# Side-chain replacements in a nanobody designed against an archaeal Trm112 family protein

The starting design is a 113-residue nanobody (VHH) with no reliably predicted placement on its target, a Trm112 family protein from a Nitrosopumilales archaeon. All structures and outcomes here reflect a computer model's view of the interface, not laboratory measurements.

Target sequence: MRRSMLDILACPIDKYYPLELIEIDTAEDKIIKENVIKEGILFCSQCSRFYPIIEEIPVMLPDELRDKEKDIQFLQKWQEKIPSKIIKNGNPWHL

Starting nanobody: QVQLQESGGGLVQAGGSLRLSCAASGNSKLIDIIGWYRQAPGKEREFVAAITGGGRTLYADSVKGRFTISRDNAKNTVYLQMNSLKPEDTAVYYCASLGVPYWGQGTQVTVSS

In silico complex, binder last:
Amino acid sequence: MRRSMLDILACPIDKYYPLELIEIDTAEDKIIKENVIKEGILFCSQCSRFYPIIEEIPVMLPDELRDKEKDIQFLQKWQEKIPSKIIKNGNPWHL
Amino acid sequence: QVQLQESGGGLVQAGGSLRLSCAASGNSKLIDIIGWYRQAPGKEREFVAAITGGGRTLYADSVKGRFTISRDNAKNTVYLQMNSLKPEDTAVYYCASLGVPYWGQGTQVTVSS
């Protein structure tokens, strides 16, 4: 995901804008000379929902379409880089 | 479930134009934000453009002013109008829903000098 996508992304649940970006793994795209977020989180400060960025794609699903096991594995994988407000208190689930 | 099918690729001379289509079917909540990405041989996949269901757009700097993303909500189809094409635009073009982390087969765009 490019950081400039924050300009158009809102929380899919409560429509809050802008979302907070947590950068976990980034790379420079040498063609466009811009950093791309490979792994990260989009966080809604209004409802405390987090949305993983996986392989550059933000997974912005409503709760009933989320995969709890994959989300928990994602949080465990990156636990040291994810703020405690998400790890301990994030929605729809946390560690 | 969501299915995204890319079409409209082909061979075109530099300075030419192509229009790509991304036909979407399935759960409307999963097709709210659709983006175009591209991957040239031996390179990483890069972002090209995105559009929301409400019509807000975002472009990569390398295509801004040359490419236009648009959407027909009645047909669940997103278009990428590509003008002033350059050999550097040669790639496989993929559409993806930003709520689904999977890639389709893509459509080849080849721009000859």
């Amino acid at each position: 995901m490019r950081r400039s996508m924050l300009d158009i992304l809102a929380c899919p649940i409560d429509k809050y804008y802008p979302l907070e970006l947590i950068e976990i793994d980034t790379a420079e795209d040498k063609i466009i000379k811009e950093n791309v977020i490979k792994e990260g989180i989009l966080f809604c400060s209004q409802c405390s929902r987090f949305y993983p960025i996986i392989e550059e794609i933000p997974v912005m699903l409503p709760d009933e379409l989320r995969d709890k096991e994959k989300d928990i594995q994602f949080l465990q994988k990156w636990q040291e880089k994810i703020p405690s407000k998400i790890i301990k208190n994030g929605n729809p689930w946390h560690l | 479930q969501v299915q995204l099918q890319e079409s409209g690729g082909g061979l075109v001379q530099a300075g030419g134009s192509l229009r790509l289509s991304c036909a979407a079917s399935g759960n409307s909540k999963l097709i709210d934000i659709i983006g175009w990405y591209r991957q040239a041989p031996g390179k990483e996949r890069e972002f090209v453009a995105a559009i929301t269901g409400g019509g807000r757009t975002l472009y990569a700097d390398s295509v801004k002013g040359r490419f236009t993303i648009s959407r027909d909500n009645a047909k669940n189809t997103v278009y990428l109008q590509m003008n002033s094409l350059k050999p550097e635009d040669t790639a496989v073009y993929y559409c993806a829903s930003l709520g689904v982390p999977y890639w389709g087969q893509g459509t080849q765009v080849t721009v000859s000098s």

Residues are numbered sequentially along each chain, not by an antibody convention. Each step modifies the parent sequence, meaning the best design so far, and is compared with it.

## 1. Position 100

The first step puts tyrosine in place of Val100, in the binder's third complementarity-determining region (CDR3). With the parent unplaced, valine has no assignable contacts. The prediction is essentially unchanged, and the parent sequence stays. The larger, aromatic side chain leaves the placement unresolved.

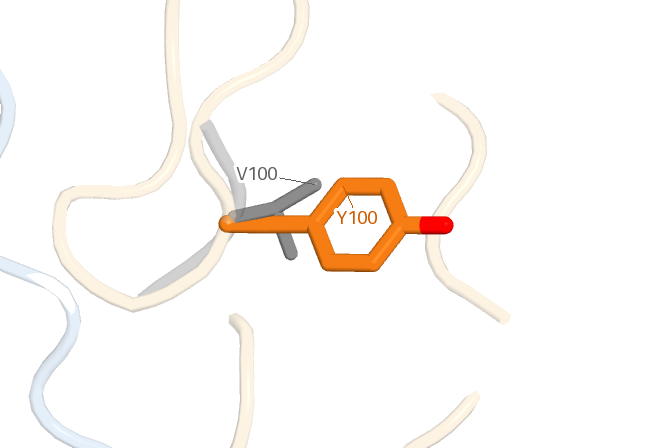
Tyrosine (orange) in place of binder Val100 (gray), with no target residue (blue in these close-ups) near enough to draw. Only one of the repeated predictions is pictured each time, with dashes for its possible hydrogen bonds; only those that persist from model to model count as bonds in the text.

## 2. Positions 56 and 58

The binder's CDR2 receives tyrosine in place of Arg56 and phenylalanine in place of Leu58, neither of which has a defined partner. This variant is predicted to bind worse and is dropped. It too lacks a dependable position, so contacts cannot explain the decline.

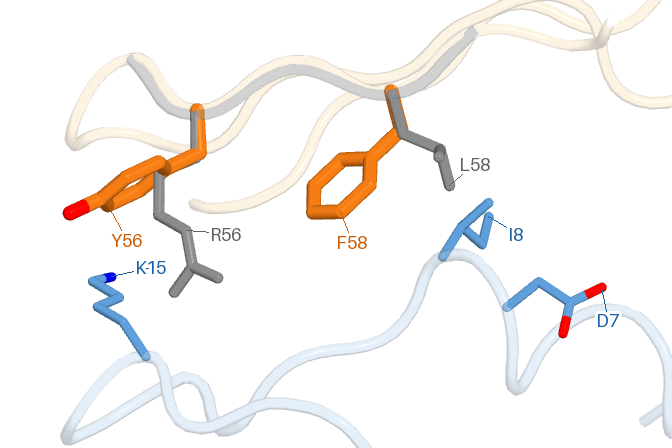
Tyrosine and phenylalanine in place of binder Arg56 and Leu58, with the old binder overlaid on the new pose and target Asp7, Ile8 and Lys15 shown.

## 3. Positions 58 and 98

This step pairs tyrosine in place of Leu58 in CDR2 with tryptophan in place of Leu98 in CDR3. What these binder leucines touch is uncertain. The pair comes out behind in the prediction and is not kept. The bulkier rings do not settle the complex, and their separate effects are unknown.

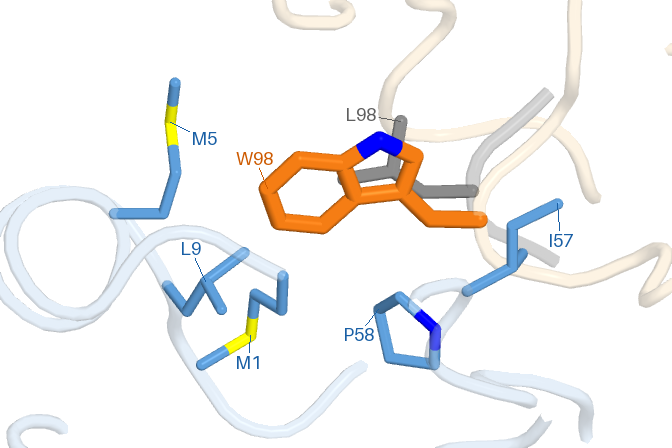
Tryptophan in place of binder Leu98, with target Met1, Met5, Leu9, Ile57 and Pro58.

## 4. Position 98

Valine in place of binder Leu98, whose contacts are undetermined, shortens the side chain while keeping it hydrophobic. Predicted binding is worse, so leucine stays. The docking remains too uncertain to supply a reason.

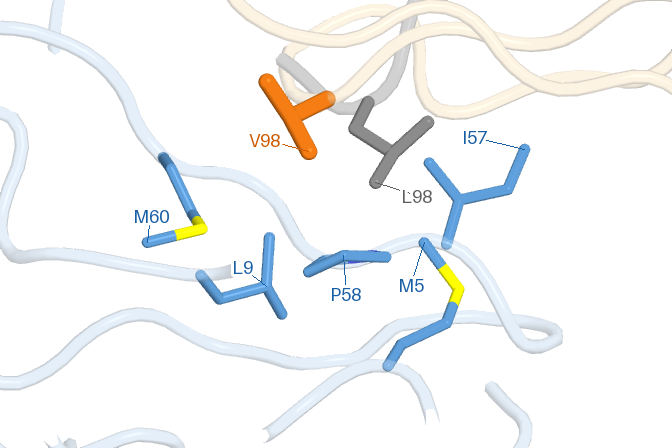
Valine in place of binder Leu98, with target Met5, Leu9, Ile57, Pro58 and Met60.

## 5. Positions 56 and 101

The binder takes tryptophan in place of Arg56 in CDR2 and serine in place of Pro101 in CDR3, again at sites without established contacts. The variant falls behind the parent sequence in the prediction and is set aside. No clear binding mode emerges, and neither replacement can be singled out.

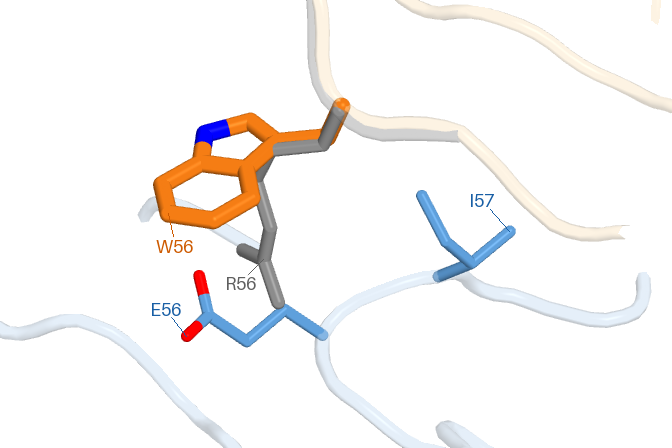
Tryptophan in place of binder Arg56, with the old binder overlaid on the new pose and target Glu56 and Ile57 shown.

## 6. Positions 27 and 97

Isoleucine in place of Asn27 in CDR1 and methionine in place of Ser97 in CDR3 make two polar binder sites hydrophobic. Neither original residue has a known partner. The design is predicted to bind worse and is discarded, with no trustworthy interface to show why.

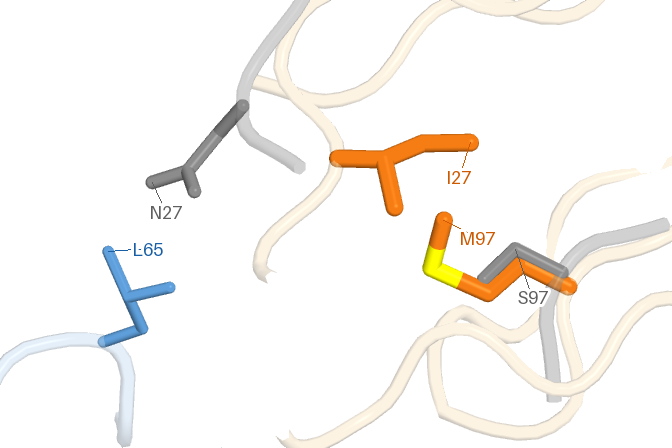
Isoleucine and methionine in place of binder Asn27 and Ser97, with target Leu65.

## 7. Positions 58 and 98

This step puts aspartate in place of Leu58 and phenylalanine in place of Leu98. Both binder leucines still lack assignable contacts. The variant comes out far ahead in the prediction and becomes the parent sequence.

The nanobody now sits in a defined position. Its Asp58 forms a salt bridge with target Arg2 and a hydrogen bond to target Ser4. Its Phe98 rests against target Met5, Leu9, Pro58 and Met60, and shares a backbone-to-backbone hydrogen bond with Met60. A charge pair and a ring on a hydrophobic patch plausibly provide complementary anchors, although this step alone cannot divide the credit.

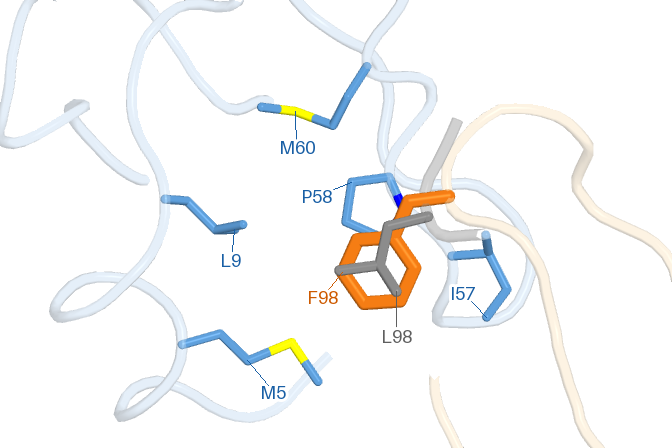
Phenylalanine in place of binder Leu98, with target Met5, Leu9, Ile57, Pro58 and Met60.

## 8. Positions 50 and 96

Glycine goes in place of both binder Ala50, which grazes target Met5 from CDR2, and binder Ala96, which lies against target Ile57 from CDR3. Predicted binding is far worse, and both alanines are retained. The defined placement is lost. Removing the methyl groups may cost packing and loosen the backbone, but either replacement could be responsible.

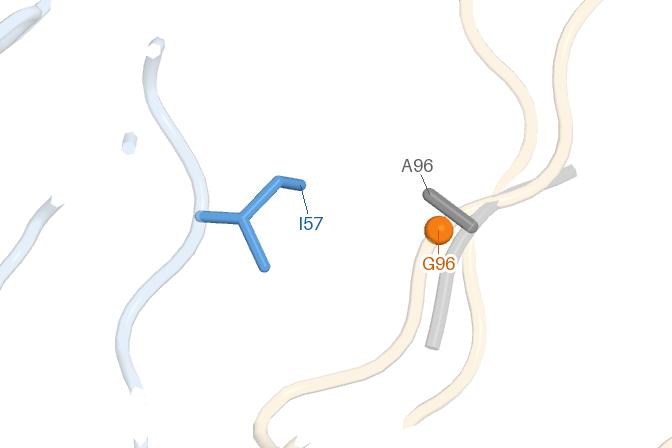
Glycine in place of binder Ala96, with target Ile57.

## 9. Position 97

The replacement is tyrosine in place of binder Ser97, a CDR3 residue in only marginal contact with target Ile57. It comes out far behind in the prediction and is rejected. The model no longer places the nanobody with confidence, possibly because a large ring disturbs the loop beside binder Phe98.

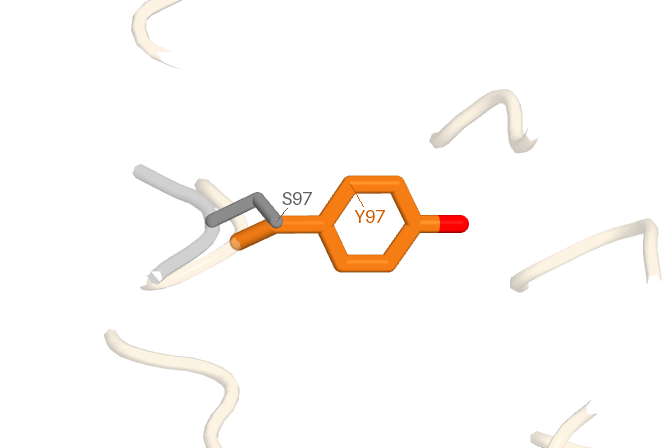
Tyrosine in place of binder Ser97, with no target residue near enough to draw.

## 10. Position 100

Tyrosine in place of binder Val100 is tested again, now in a parent whose valine brushes target Ile57. The variant is predicted to bind better and becomes the parent sequence.

Tyr100 itself makes no consistent target contact. Neighbouring binder Pro101 gains packing against target Ile57 and Val59, while binder Arg56 loses a hydrogen bond to the backbone of target Asp7. The benefit may therefore be indirect, through an adjustment of CDR3. The contrast with step 1 shows that a replacement's value can depend on the rest of the sequence.

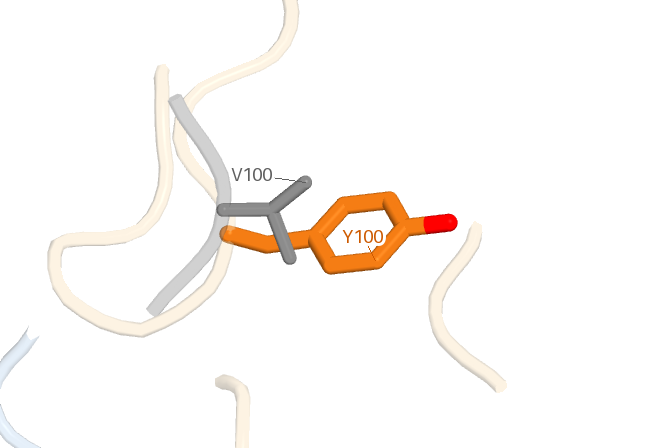
Tyrosine in place of binder Val100, with no target residue within drawing range.

## 11. Position 58

Leucine in place of binder Asp58 restores the starting residue where aspartate engages target Arg2 and Ser4. The design is predicted to bind far worse, so aspartate stays. Docking becomes uncertain even though binder Phe98 remains. This isolates a contribution from Asp58, probably its salt bridge and hydrogen bond, which a leucine side chain cannot form.

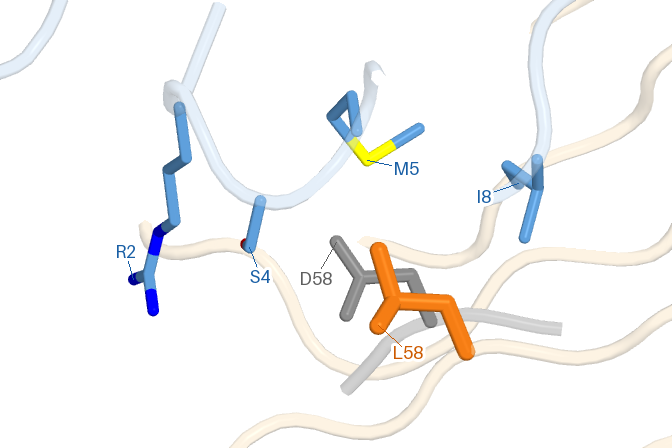
Leucine in place of binder Asp58, with target Arg2, Ser4, Met5 and Ile8.

## 12. Position 32

The binder's CDR1 receives proline in place of Asp32, which has no persistent contact with the target. In the prediction this design comes out far ahead, and it is carried forward as the parent sequence.

Pro32 has no persistent contact either, and the changes appear elsewhere. Binder Tyr100 now lies against target Val59 and Leu61 and hydrogen-bonds to target Arg66. Packing is lost between binder Lys29 and target Leu65, binder Tyr37 and target Ile57, and binder Pro101 and target Val59. Proline restricts the backbone and removes a negative charge, and either effect might help the nearby CDR3 seat its tyrosine.

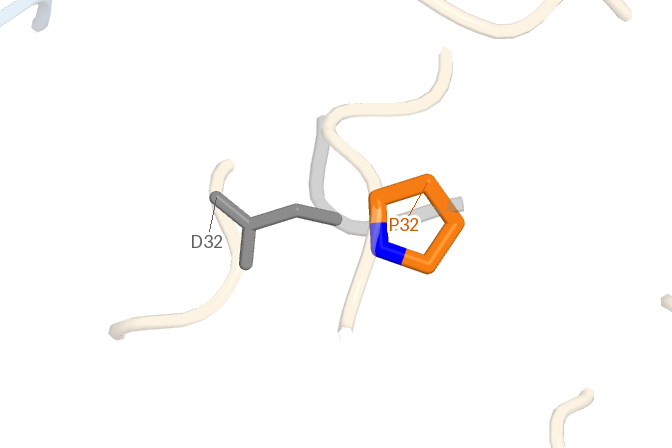
Proline in place of binder Asp32, with no target residue close enough to show.

## 13. Position 58

Arginine in place of binder Asp58 reverses the charge of the side chain that pairs with target Arg2 and hydrogen-bonds to target Ser4. Predicted binding is far worse, and the parent sequence stands. The complex loses its defined arrangement, consistent with a broken salt bridge and repulsion between the two arginines.

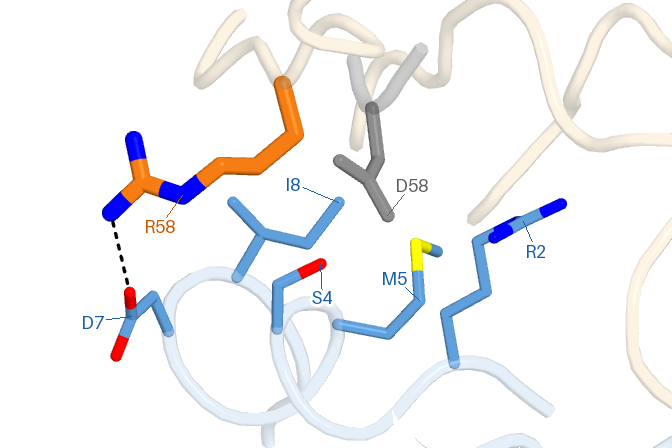
Arginine in place of binder Asp58, with target Arg2, Ser4, Met5, Asp7 and Ile8.

## 14. Position 101

This step puts tyrosine in place of binder Pro101, which nestles against target Ile54, Glu55 and Ile57. The variant comes out far behind in the prediction and is dropped.

Tyr101 still meets target Ile54 but otherwise reaches Val59 and Lys70. Binder Tyr37 regains target Ile57, while binder Ala50, Phe98 and Tyr100 lose their packing on target Met5, Leu9 and Val59, respectively. The larger ring appears to compete with Tyr100 and shift the wider interface, and losing proline's rigidity may add to the cost.

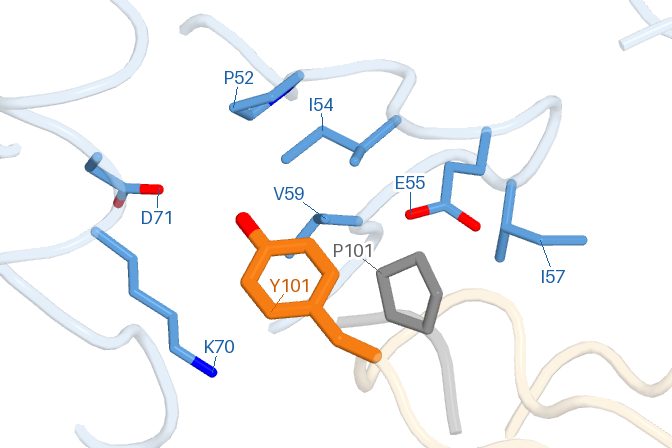
Tyrosine in place of binder Pro101, with target residues including Ile54, Glu55, Ile57, Val59 and Lys70.

## 15. Position 99

Valine goes in place of binder Gly99, a CDR3 residue that skims target Ile57, Pro58, Val59 and Leu61. The result is predicted to bind far worse, so glycine is kept. No reliable placement survives. The loop may pass too close to the target for a branched side chain, or may need a backbone shape that favors glycine.

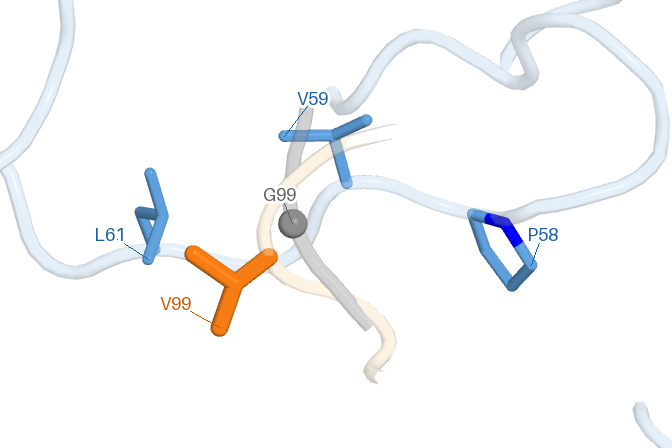
Valine in place of binder Gly99, with target Pro58, Val59 and Leu61.

## 16. Position 58

Methionine in place of binder Asp58 puts a flexible, neutral side chain where aspartate bonds with target Arg2 and Ser4. It comes out behind in the prediction and is not adopted.

The nanobody stays docked, with Met58 lying along target Arg2, Ser4 and Met5, and binder Tyr37 gaining contact with target Ile57. However, target Arg2 also loses its salt bridge with binder Asp61 and its hydrogen bond to the backbone of binder Tyr59, and binder Ala50 no longer packs against target Met5. Methionine may adapt to this site better than branched leucine, but its packing apparently cannot replace the polar network.

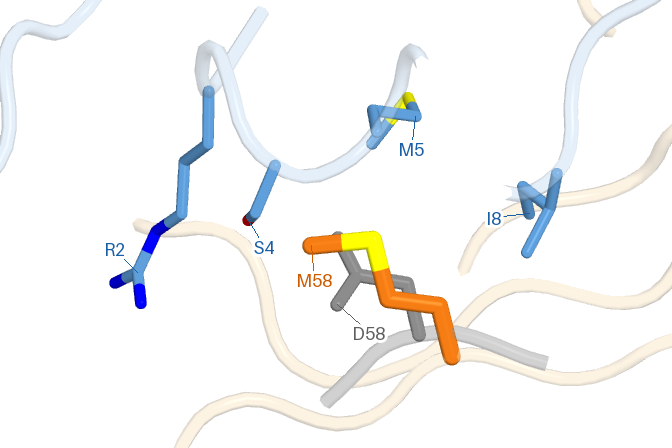
Methionine in place of binder Asp58, with target Arg2, Ser4, Met5 and Ile8.

## 17. Position 96

Serine in place of binder Ala96 adds a hydroxyl to a residue that now only lightly contacts target Ile57. The variant is predicted to bind worse, and alanine remains. Serine makes the same light contact, so the contacts do not explain the result. A polar group may simply be less suited to these surroundings.

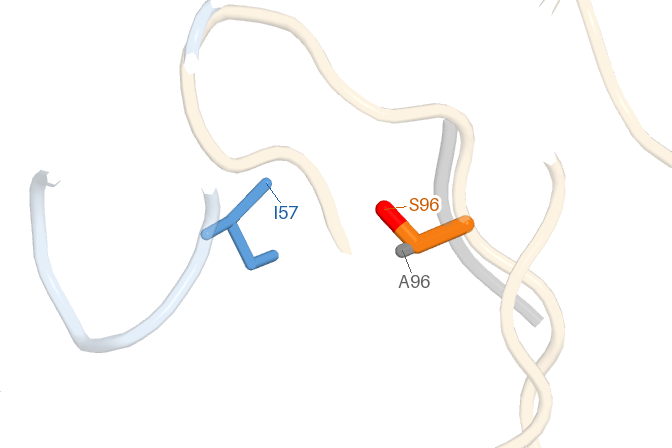
Serine in place of binder Ala96, with target Ile57.

## 18. Position 57

The binder's CDR2 takes valine in place of Thr57, which just reaches target Ile8. The two designs come out about level in the prediction, and the parent sequence is retained. Valine, similar in shape, keeps the same marginal contact, suggesting that the threonine hydroxyl matters little here.

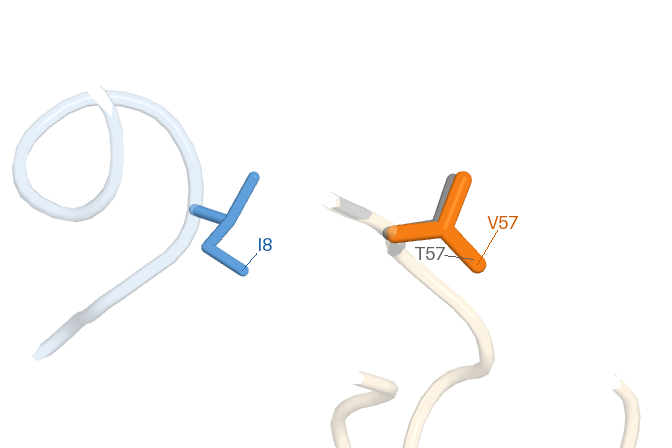
Valine in place of binder Thr57, with target Ile8.

## The resulting design and what the predictions favor

The best design overall comes from step 12. It carries proline in place of Asp32, aspartate in place of Leu58, phenylalanine in place of Leu98 and tyrosine in place of Val100. It is predicted to bind far better than the start, through a confidently modelled interface.

Final nanobody: QVQLQESGGGLVQAGGSLRLSCAASGNSKLIPIIGWYRQAPGKEREFVAAITGGGRTDYADSVKGRFTISRDNAKNTVYLQMNSLKPEDTAVYYCASFGYPYWGQGTQVTVSS

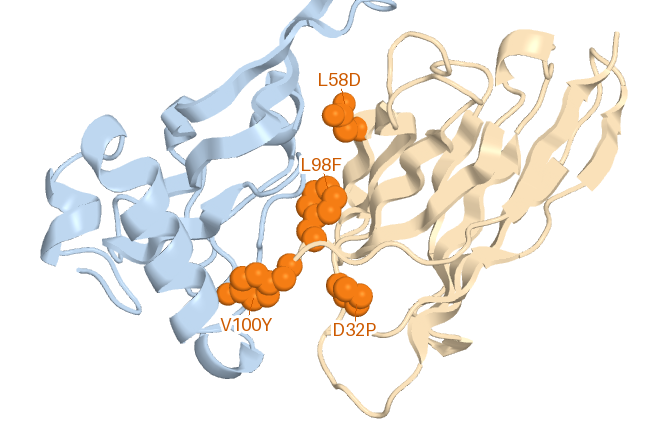
The whole final complex, with the target pale blue, the binder pale orange and the side chains that differ from the start as orange spheres.

Near the target's N terminus, the predictions favor aspartate at binder position 58, facing target Arg2 and Ser4. Binder Asp61 and the backbone of Tyr59 also hold that arginine. Alongside them, binder Phe47 and Ala50 cover target Met5, and binder Thr52 and Arg56 cover target Ile8.

On the target's hydrophobic surface, the favored CDR3 presents aromatic rings at positions 98 and 100. Binder Phe98 occupies the patch formed by target Met5, Leu9, Pro58 and Met60, although its contribution is never tested alone. Binder Tyr100 combines packing on target Val59, Leu61 and Lys70 with hydrogen bonds to target Arg66, Asp71 and the backbone of Asp67. Compact binder Pro101 fits against target Ile54, Glu55 and Ile57, and proline at binder position 32 seems to help indirectly.

The predictions also favor keeping the binder's small residues around these anchors: Ala96, Ser97 and Gly99. They disfavor a hydrophobic or positive residue in place of Asp58, added bulk at positions 97, 99 or 101, serine at 96, and glycine at 50 and 96 together.